Designing a nanobody against an sn-glycerol-3-phosphate transporter

The target is an sn-glycerol-3-phosphate transporter from Gammaproteobacteria.

Target sequence: MKRSPRCYQPWLVLLLAMPFLPGSVSAELFQKGDKVHLQLGGYVHYRSSNDYEGPPLLGNIELNKKSNWLYGLSLFNNSYGDFSQYIYIGKKWELPQIYQPLQVKLTGGLLHGYTGRWKDKLAFNHNGFAPAIIPSIGLKKGRWATDLILLGDSGLLFTIGYDVIE

Starting nanobody, numbered sequentially along the chain: QVQLQESGGGLVQAGGSLRLSCAASGSTSSIDTMGWYRQAPGKEREFVAAITSAGITIYADSVKGRFTISRDNAKNTVYLQMNSLKPEDTAVYYCAVKYPGSISELYWGQGTQVTVSS

Co-folded model of the target and the binder:
Amino acid sequence: MKRSPRCYQPWLVLLLAMPFLPGSVSAELFQKGDKVHLQLGGYVHYRSSNDYEGPPLLGNIELNKKSNWLYGLSLFNNSYGDFSQYIYIGKKWELPQIYQPLQVKLTGGLLHGYTGRWKDKLAFNHNGFAPAIIPSIGLKKGRWATDLILLGDSGLLFTIGYDVIE
Amino acid sequence: QVQLQESGGGLVQAGGSLRLSCAASGSTSSIDTMGWYRQAPGKEREFVAAITSAGITIYADSVKGRFTISRDNAKNTVYLQMNSLKPEDTAVYYCAVKYPGSISELYWGQGTQVTVSS
Repeated sequence: MKRSPRCYQPWLVLLLAMPFLPGSVSAELFQKGDKVHLQLGGYVHYRSSNDYEGPPLLGNIELNKKSNWLYGLSLFNNSYGDFSQYIYIGKKWELPQIYQPLQVKLTGGLLHGYTGRWKDKLAFNHNGFAPAIIPSIGLKKGRWATDLILLGDSGLLFTIGYDVIE
Repeated sequence: QVQLQESGGGLVQAGGSLRLSCAASGSTSSIDTMGWYRQAPGKEREFVAAITSAGITIYADSVKGRFTISRDNAKNTVYLQMNSLKPEDTAVYYCAVKYPGSISELYWGQGTQVTVSS
């Protein structure tokens, strides 16, 4: 078995490197009450396609401001096997009046990585960049969260996340 | 169901300008991104420009610096100001919109012809 392909996902290296940013950048990004939330997840299509390379796997880092504004970066293999990224801002709403751990998020940003013959699989895609607004619903208890990310009629993304810095 | 009505196409001399408009009606309350594609005879439909509800713009390289997209969220209308037009810009221009959550599905207008003569 080969050692290198799975060790392996270069986007995991990018996620692991973010806590080592210079202290002055960290001080401007982190303020008291902010949280850094890491997520891992996978995407399930509603429909099969001969072009799909299997379920995409996703890693995500998200700065949660105490104001419930979100700043994040997702790194993933898309459904066609290409490395892709989503950089975003967003807002979180906690809904304890419905169910105590319930939260919803709405993010907006740019997806990248649908290039070449796959460029037409995203709306408004140009040079591999496509704009997106992405809603999710989730449950947060303590530092742990699970989220269901809604990708329209294409599928669902399920994540498990943890606040690694409070 | 959203309905899209394009207007502003026509015949113009090279170097001239046109302004396209697209008004959305019906299911307009959550439109994410509005934009334009174009299709020249015998060619595939190609991306031109898009603008999000937050005002972020994306342009095809072939039109950057010459075309300006804008939108009026209150009227659910997108505009494409096309300056310094070239014969290569001749195409049917289609308005397109998408909703939040959708990453691939577009709703299309009927198209408006733009013809740039040399």

All structures and changes in binding described here are predictions, and none has been measured.

The first mutant carries G101→L in the binder's CDR3, and its predicted binding is much weaker. In the starting design, G101 forms backbone-to-backbone hydrogen bonds with the target's I133 and G152. With leucine there, the complex cannot be modelled reliably. Glycine lets a backbone approach its partner very closely, so a branched side chain probably gets in the way. The starting design remains the incumbent, the best so far.

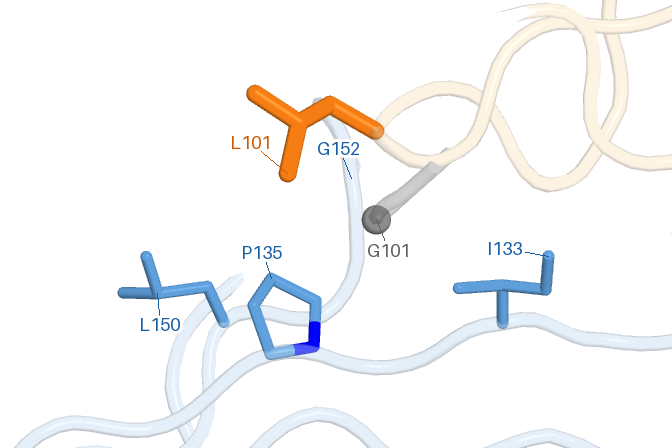
G101→L beside the target's I133, P135, L150 and G152, with the old side chain gray, the new one orange and target residues blue. Throughout, dashed lines are the polar contacts of just the one model drawn; the text counts only contacts that most of the models share.

D32→P, placed in CDR1 of the incumbent, shifts predicted binding unfavorably. D32 rests against the target's I133 and hydrogen bonds to its backbone, whereas the proline mutant has no dependable binding geometry. Proline cannot supply that polar contact and also restricts the loop, and either effect could be responsible. D32 stays.

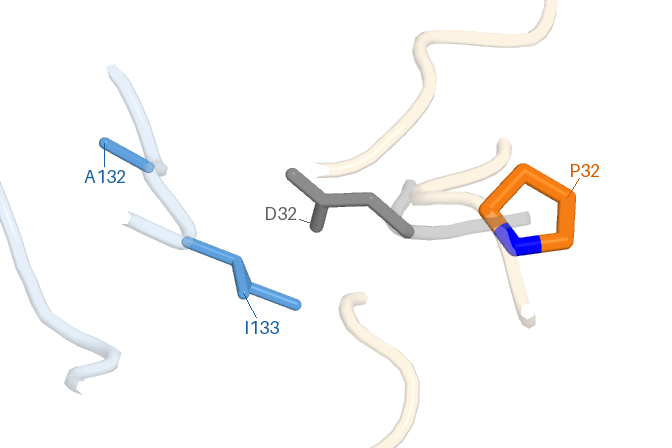
D32→P with the target's A132 and I133.

Within the binder, G101→D greatly decreases predicted affinity. Glycine's backbone pairing with the target's I133 and G152 gives way to an uncertain placement of the whole nanobody. Aspartate adds both bulk and a charge that is costly to bury. Since uncharged leucine also fares badly, crowding is the simpler inference.

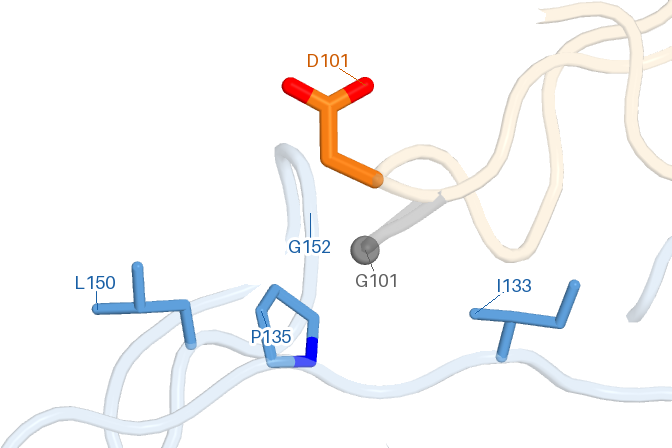
G101→D with the target's I133, P135, L150 and G152.

As a result of K98→D in CDR3, computed affinity falls sharply. K98 lies against the target's A123 and F124 and hydrogen bonds to the backbone of P131. No trustworthy complex emerges with aspartate. It lacks both lysine's long hydrocarbon stem and its donor group, so it is probably unable to do either job. K98 is kept.

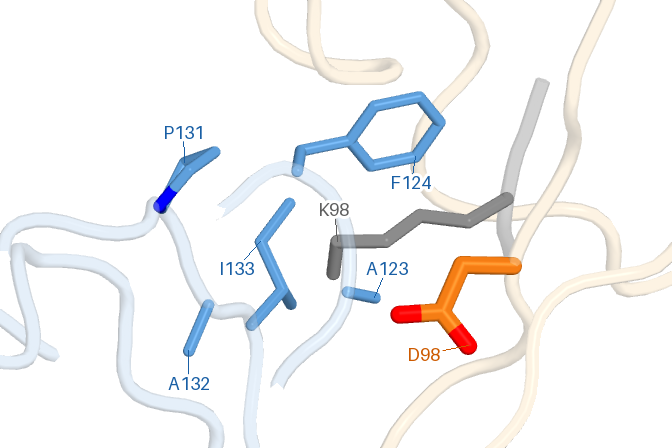
K98→D with the target's A123, F124, P131, A132 and I133.

Modeling suggests that, upon G101→Y, the binder loses much of its affinity. Again a well-defined backbone contact with the target's I133 and G152 is replaced by an unresolved complex. Aliphatic, acidic and aromatic replacements now give the same result, which points to a need for glycine's small size or conformational freedom.

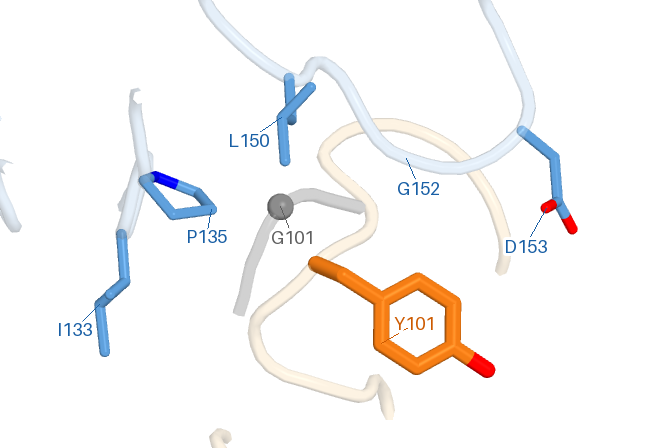
G101→Y with the target's I133, P135, L150, G152 and D153.

As far as binding the target goes, S104→Y in CDR3 is predicted to be beneficial. Serine only grazes the target's K121, L122, A123 and S154. Tyrosine hydrogen bonds to S79 and Y114 and packs against Y80, Y114, K121, L122 and S154. A broad ring with a polar tip seems well suited to this mixed aromatic and polar patch.

The gain comes even though the binder's K98 loses its hydrogen bond to the target's P131, and the binder's I103 leaves the target's L122. This mutant becomes the incumbent.

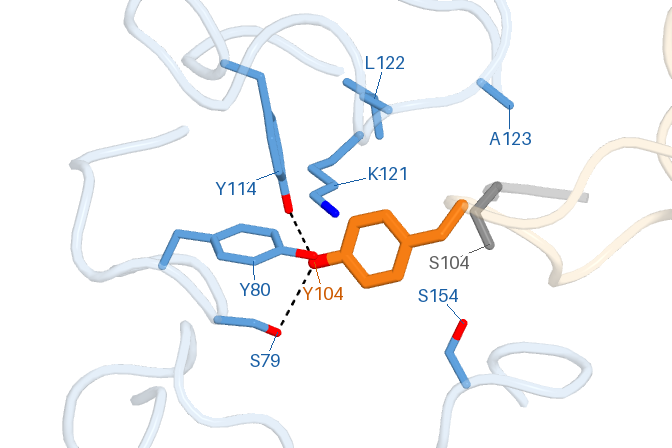
S104→Y with the target's S79, Y80, Y114, K121, L122, A123 and S154.

Predicted binding after A54→V in CDR2 is about the same. Neither alanine nor valine makes lasting contact with the target, so the added hydrophobic surface presumably has nothing to cover. The mutation is not carried forward.

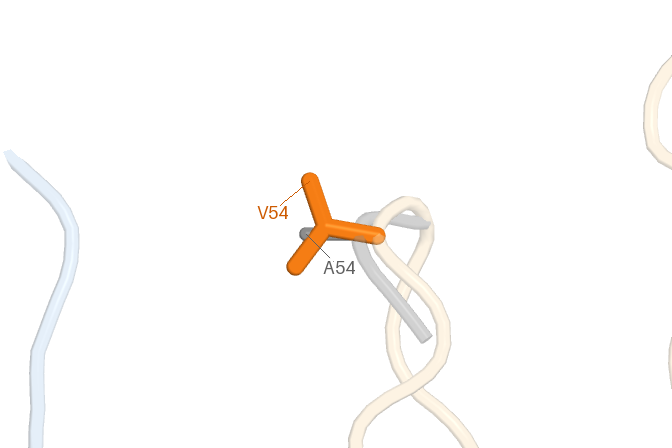
A54→V, with no target residue close enough to be drawn.

Placed in the incumbent, the CDR3 mutation E105→R shifts predicted binding favorably. In the incumbent, E105 forms a salt bridge with the target's R47, although in the starting design it sits close to the like-charged D153. Arginine forms a salt bridge with D153 instead, and the binder's I103 regains contact with the target's L122.

With both charges available on the target, pairing with the acid appears to be the better arrangement, perhaps because it also removes a possible repulsion. R105 joins Y104 in the new incumbent.

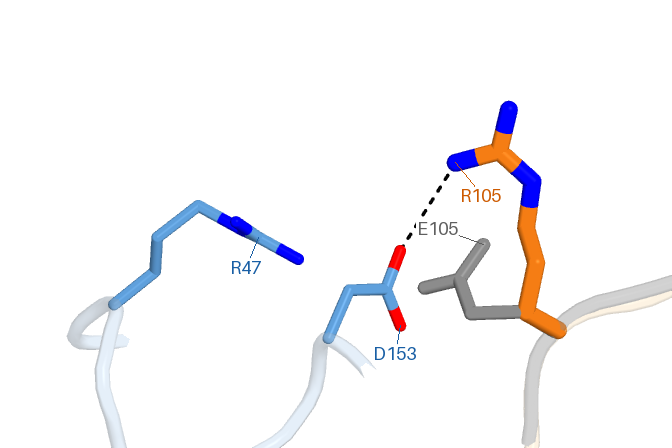
E105→R with the target's R47 and D153.

Together, M34→Y in CDR1 and A96→L and P100→M in CDR3 greatly decrease the binder's predicted affinity. Position 34 still only brushes the target's F124, and position 96 still packs against it. M100 keeps proline's contact with I133 and also reaches the target's L106 and P135. Elsewhere, the binder's I103 and Y104 lose contact with the target's L122 and K121, respectively.

These contacts do not readily explain so large a loss. Larger residues near F124 may strain the fit, but no single mutation can be blamed. All three are discarded.

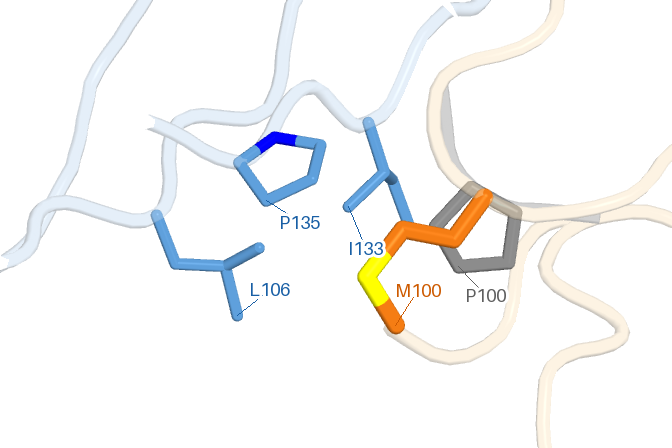
P100→M with the target's L106, I133 and P135.

As a result of G101→F, predicted affinity drops steeply. In this incumbent, G101 pairs with the backbone of the target's I133, while the phenylalanine mutant cannot be placed with confidence. The neighborhood is largely hydrophobic, but a matching side chain is presumably of little use if it disrupts the backbone's approach.

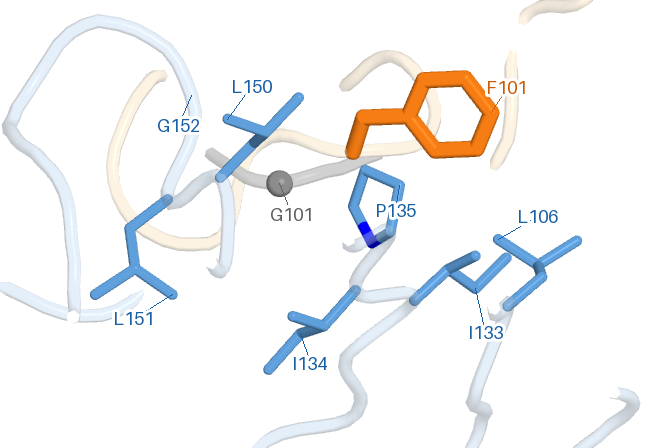
G101→F with the target's L106, I133, I134, P135, L150, L151 and G152.

Modeling suggests that the binder loses affinity upon S102→T in CDR3. Serine lightly touches the target's L151, G152 and D153, and threonine touches only G152. The binder's Y104 meanwhile gains packing against the target's S154. These small shifts do not clearly account for the loss, although threonine's branching may constrain the loop. S102 is retained.

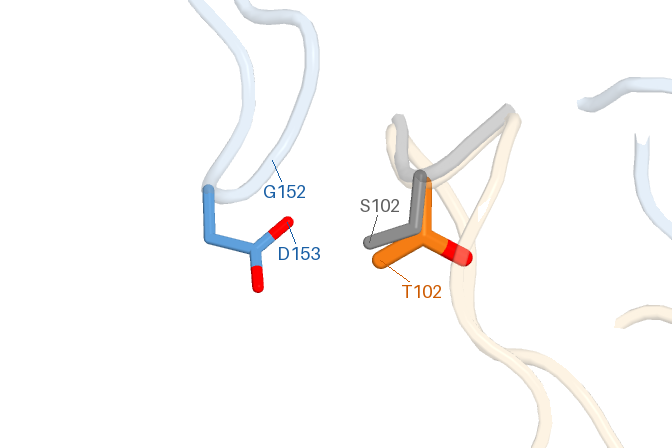
S102→T with the target's G152 and D153.

The combination of S53→T in CDR2 with G101→S and I103→L in CDR3 is predicted to be highly detrimental to binding. Position 53 skims the target's I133 before and after. S101 preserves the backbone bond to I133 and adds packing against P135 and L150. L103 keeps isoleucine's backbone bond to A123 and its contact with L111, but exchanges L122 for L151.

Farther along the loop, the binder's Y104 loses its hydrogen bond to the target's S79 and its packing against Y80, and R105 loses its salt bridge to D153. A serine can thus be accommodated at 101 in the model, but the mutations together appear to displace valuable neighbors. Their separate effects are unknown, and the incumbent stands.

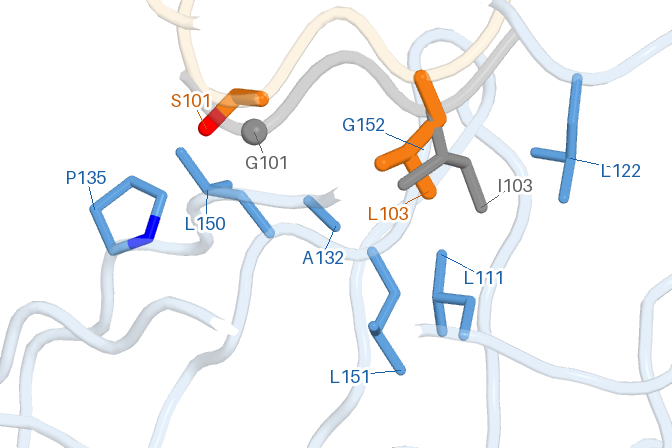
I103→L and G101→S with the target's L111, L122, A132, P135, L150, L151 and G152.

Binding after M34→L, G101→R and L106→M is predicted to be much weaker. In the incumbent, M34 has slight contact with the target's F124, G101 bonds to the backbone of I133, and the binder's L106, in CDR3, packs against A123 and F124. The mutant yields no reliable structure for comparison. Arginine at 101 is the natural suspect, given the earlier single mutants there, but it is not tested alone.

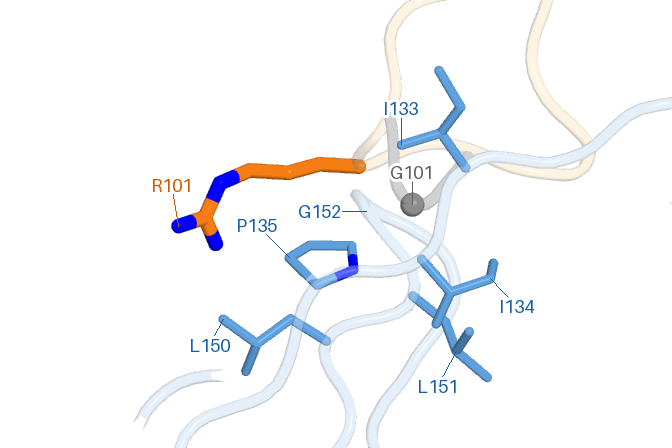
G101→R with the target's I133, I134, P135, L150, L151 and G152, the mutant being overlaid on the earlier design's pose.

Y104→S, placed in the incumbent, shifts predicted binding very unfavorably. The hydrogen bonds to the target's S79 and Y114 disappear, as does the packing against Y80, Y114, K121 and L122. Serine offers only a hydrogen bond to S154. This reversal isolates the tyrosine and shows that it still matters in the model when R105 is present. Y104 stays.

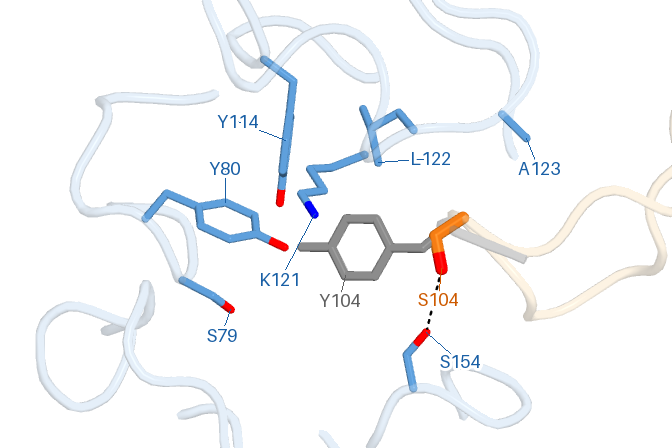
Y104→S with the target's S79, Y80, Y114, K121, L122, A123 and S154.

Within CDR1 of the binder, G35→E greatly decreases computed affinity. G35 makes only marginal contact with the target's F124, yet glutamate leaves the complex poorly defined. The binder's T33, Y37, A50 and A96 all pack against F124 in the starting design, so glycine may serve by leaving room for the ring. A long, charged side chain would intrude on that space.

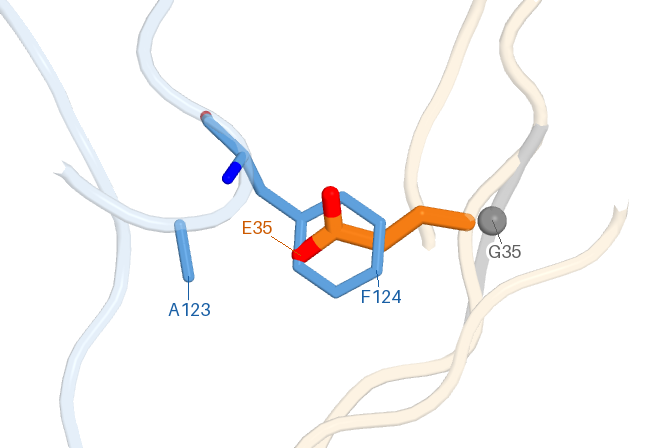
G35→E with the target's A123 and F124, the mutant being overlaid on the earlier design's pose.

As a result of G35→R, K98→Y and G101→A together, predicted affinity decreases greatly. Beforehand, G35 borders the target's F124, K98 packs against A123 and F124, and G101 pairs with I133. Afterward there is no credible arrangement to inspect. Each position has already proved sensitive on its own, so this mutant cannot tell us whether alanine alone would be tolerated at 101. None of the mutations is kept.

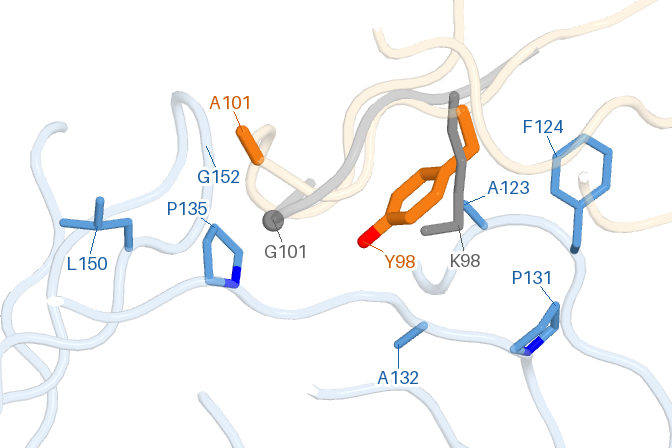
K98→Y and G101→A with the target's A123, F124, P131, A132, P135, L150 and G152, the mutant being overlaid on the earlier design's pose.

Modeling suggests that, upon I56→S in CDR2 with P100→I and L106→M in CDR3, the binder gains affinity. Position 56 has no persistent target contact in either form. I100 extends proline's packing against the target's I133 to include P135, and M106 covers A123 and F124 as leucine does. The binder's framework residue F47 loses contact with the target's F124, and its I103 with the target's L122.

Wider hydrophobic coverage from position 100 is a plausible contributor, but it is not isolated. Recall that M100 also reaches P135, and that both M100 and M106 appear in earlier combinations with much weaker predicted binding. The credit belongs to the set, and all three mutations enter the incumbent.

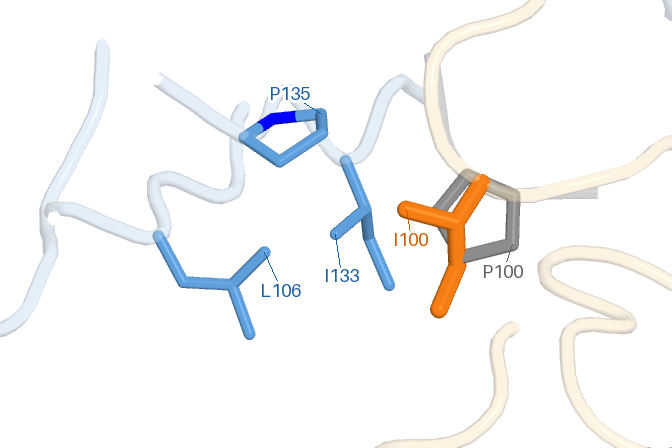
P100→I with the target's L106, I133 and P135.

As far as binding goes, R105→F is predicted to be detrimental. The salt bridge to the target's D153 is replaced by packing against R47, D153 and S154. The binder's S102 gains a hydrogen bond to D153, and the backbones of I103 and Y104 bond to S154, while Y104 loses contact with the target's K121. The new contacts apparently do not compensate for the lost charge pair, which agrees with the earlier preference for arginine over glutamate. R105 is kept.

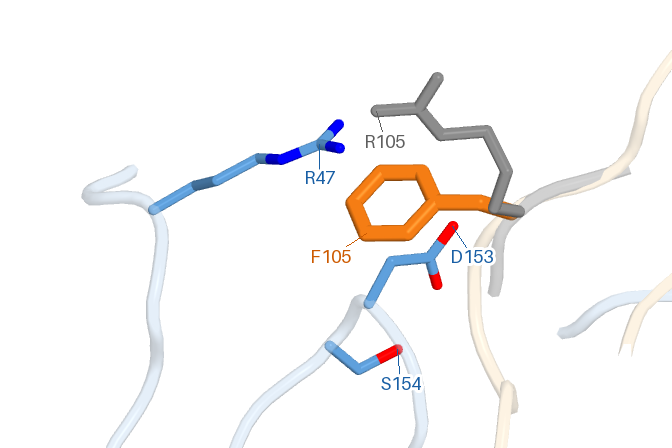
R105→F with the target's R47, D153 and S154.

The best design overall carries I56→S, P100→I, S104→Y, E105→R and L106→M. Its interface is modelled with confidence, and its predicted binding is much stronger than that of the starting nanobody.

Final sequence: QVQLQESGGGLVQAGGSLRLSCAASGSTSSIDTMGWYRQAPGKEREFVAAITSAGSTIYADSVKGRFTISRDNAKNTVYLQMNSLKPEDTAVYYCAVKYIGSIYRMYWGQGTQVTVSS

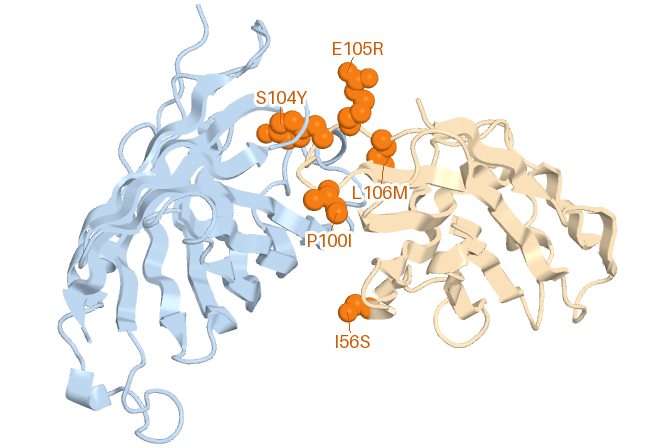
The whole final complex, with the target pale blue, the binder pale orange and the side chains that differ from the start shown as orange spheres.

The predictions favor a binder that surrounds the target's F124 and lays CDR3 closely against its backbone. The binder's T33, Y37, A50, A96, K98 and M106 pack around F124, with Y37 also bonding to its backbone, while T52 and I58 cover the target's P131. D32 and G101 hydrogen bond to the backbone of the target's I133, and I103 to that of A123.

The clearest side-chain preferences are tyrosine at binder position 104, for the aromatic and polar patch around the target's S79, Y80 and Y114, and arginine at 105, opposite the target's D153. Hydrophobic isoleucine at 100 and methionine at 106 are supported only as a set with S56.

The predictions also favor keeping glycine at 35 and 101, aspartate at 32, the long lysine at 98 and serine at 102. They argue against bulk or charge at the two glycines, proline at 32, an acid at 98, and an acid or phenylalanine in place of R105. Above all, they discourage changes that add local contacts while pulling Y104 and R105 away from their partners.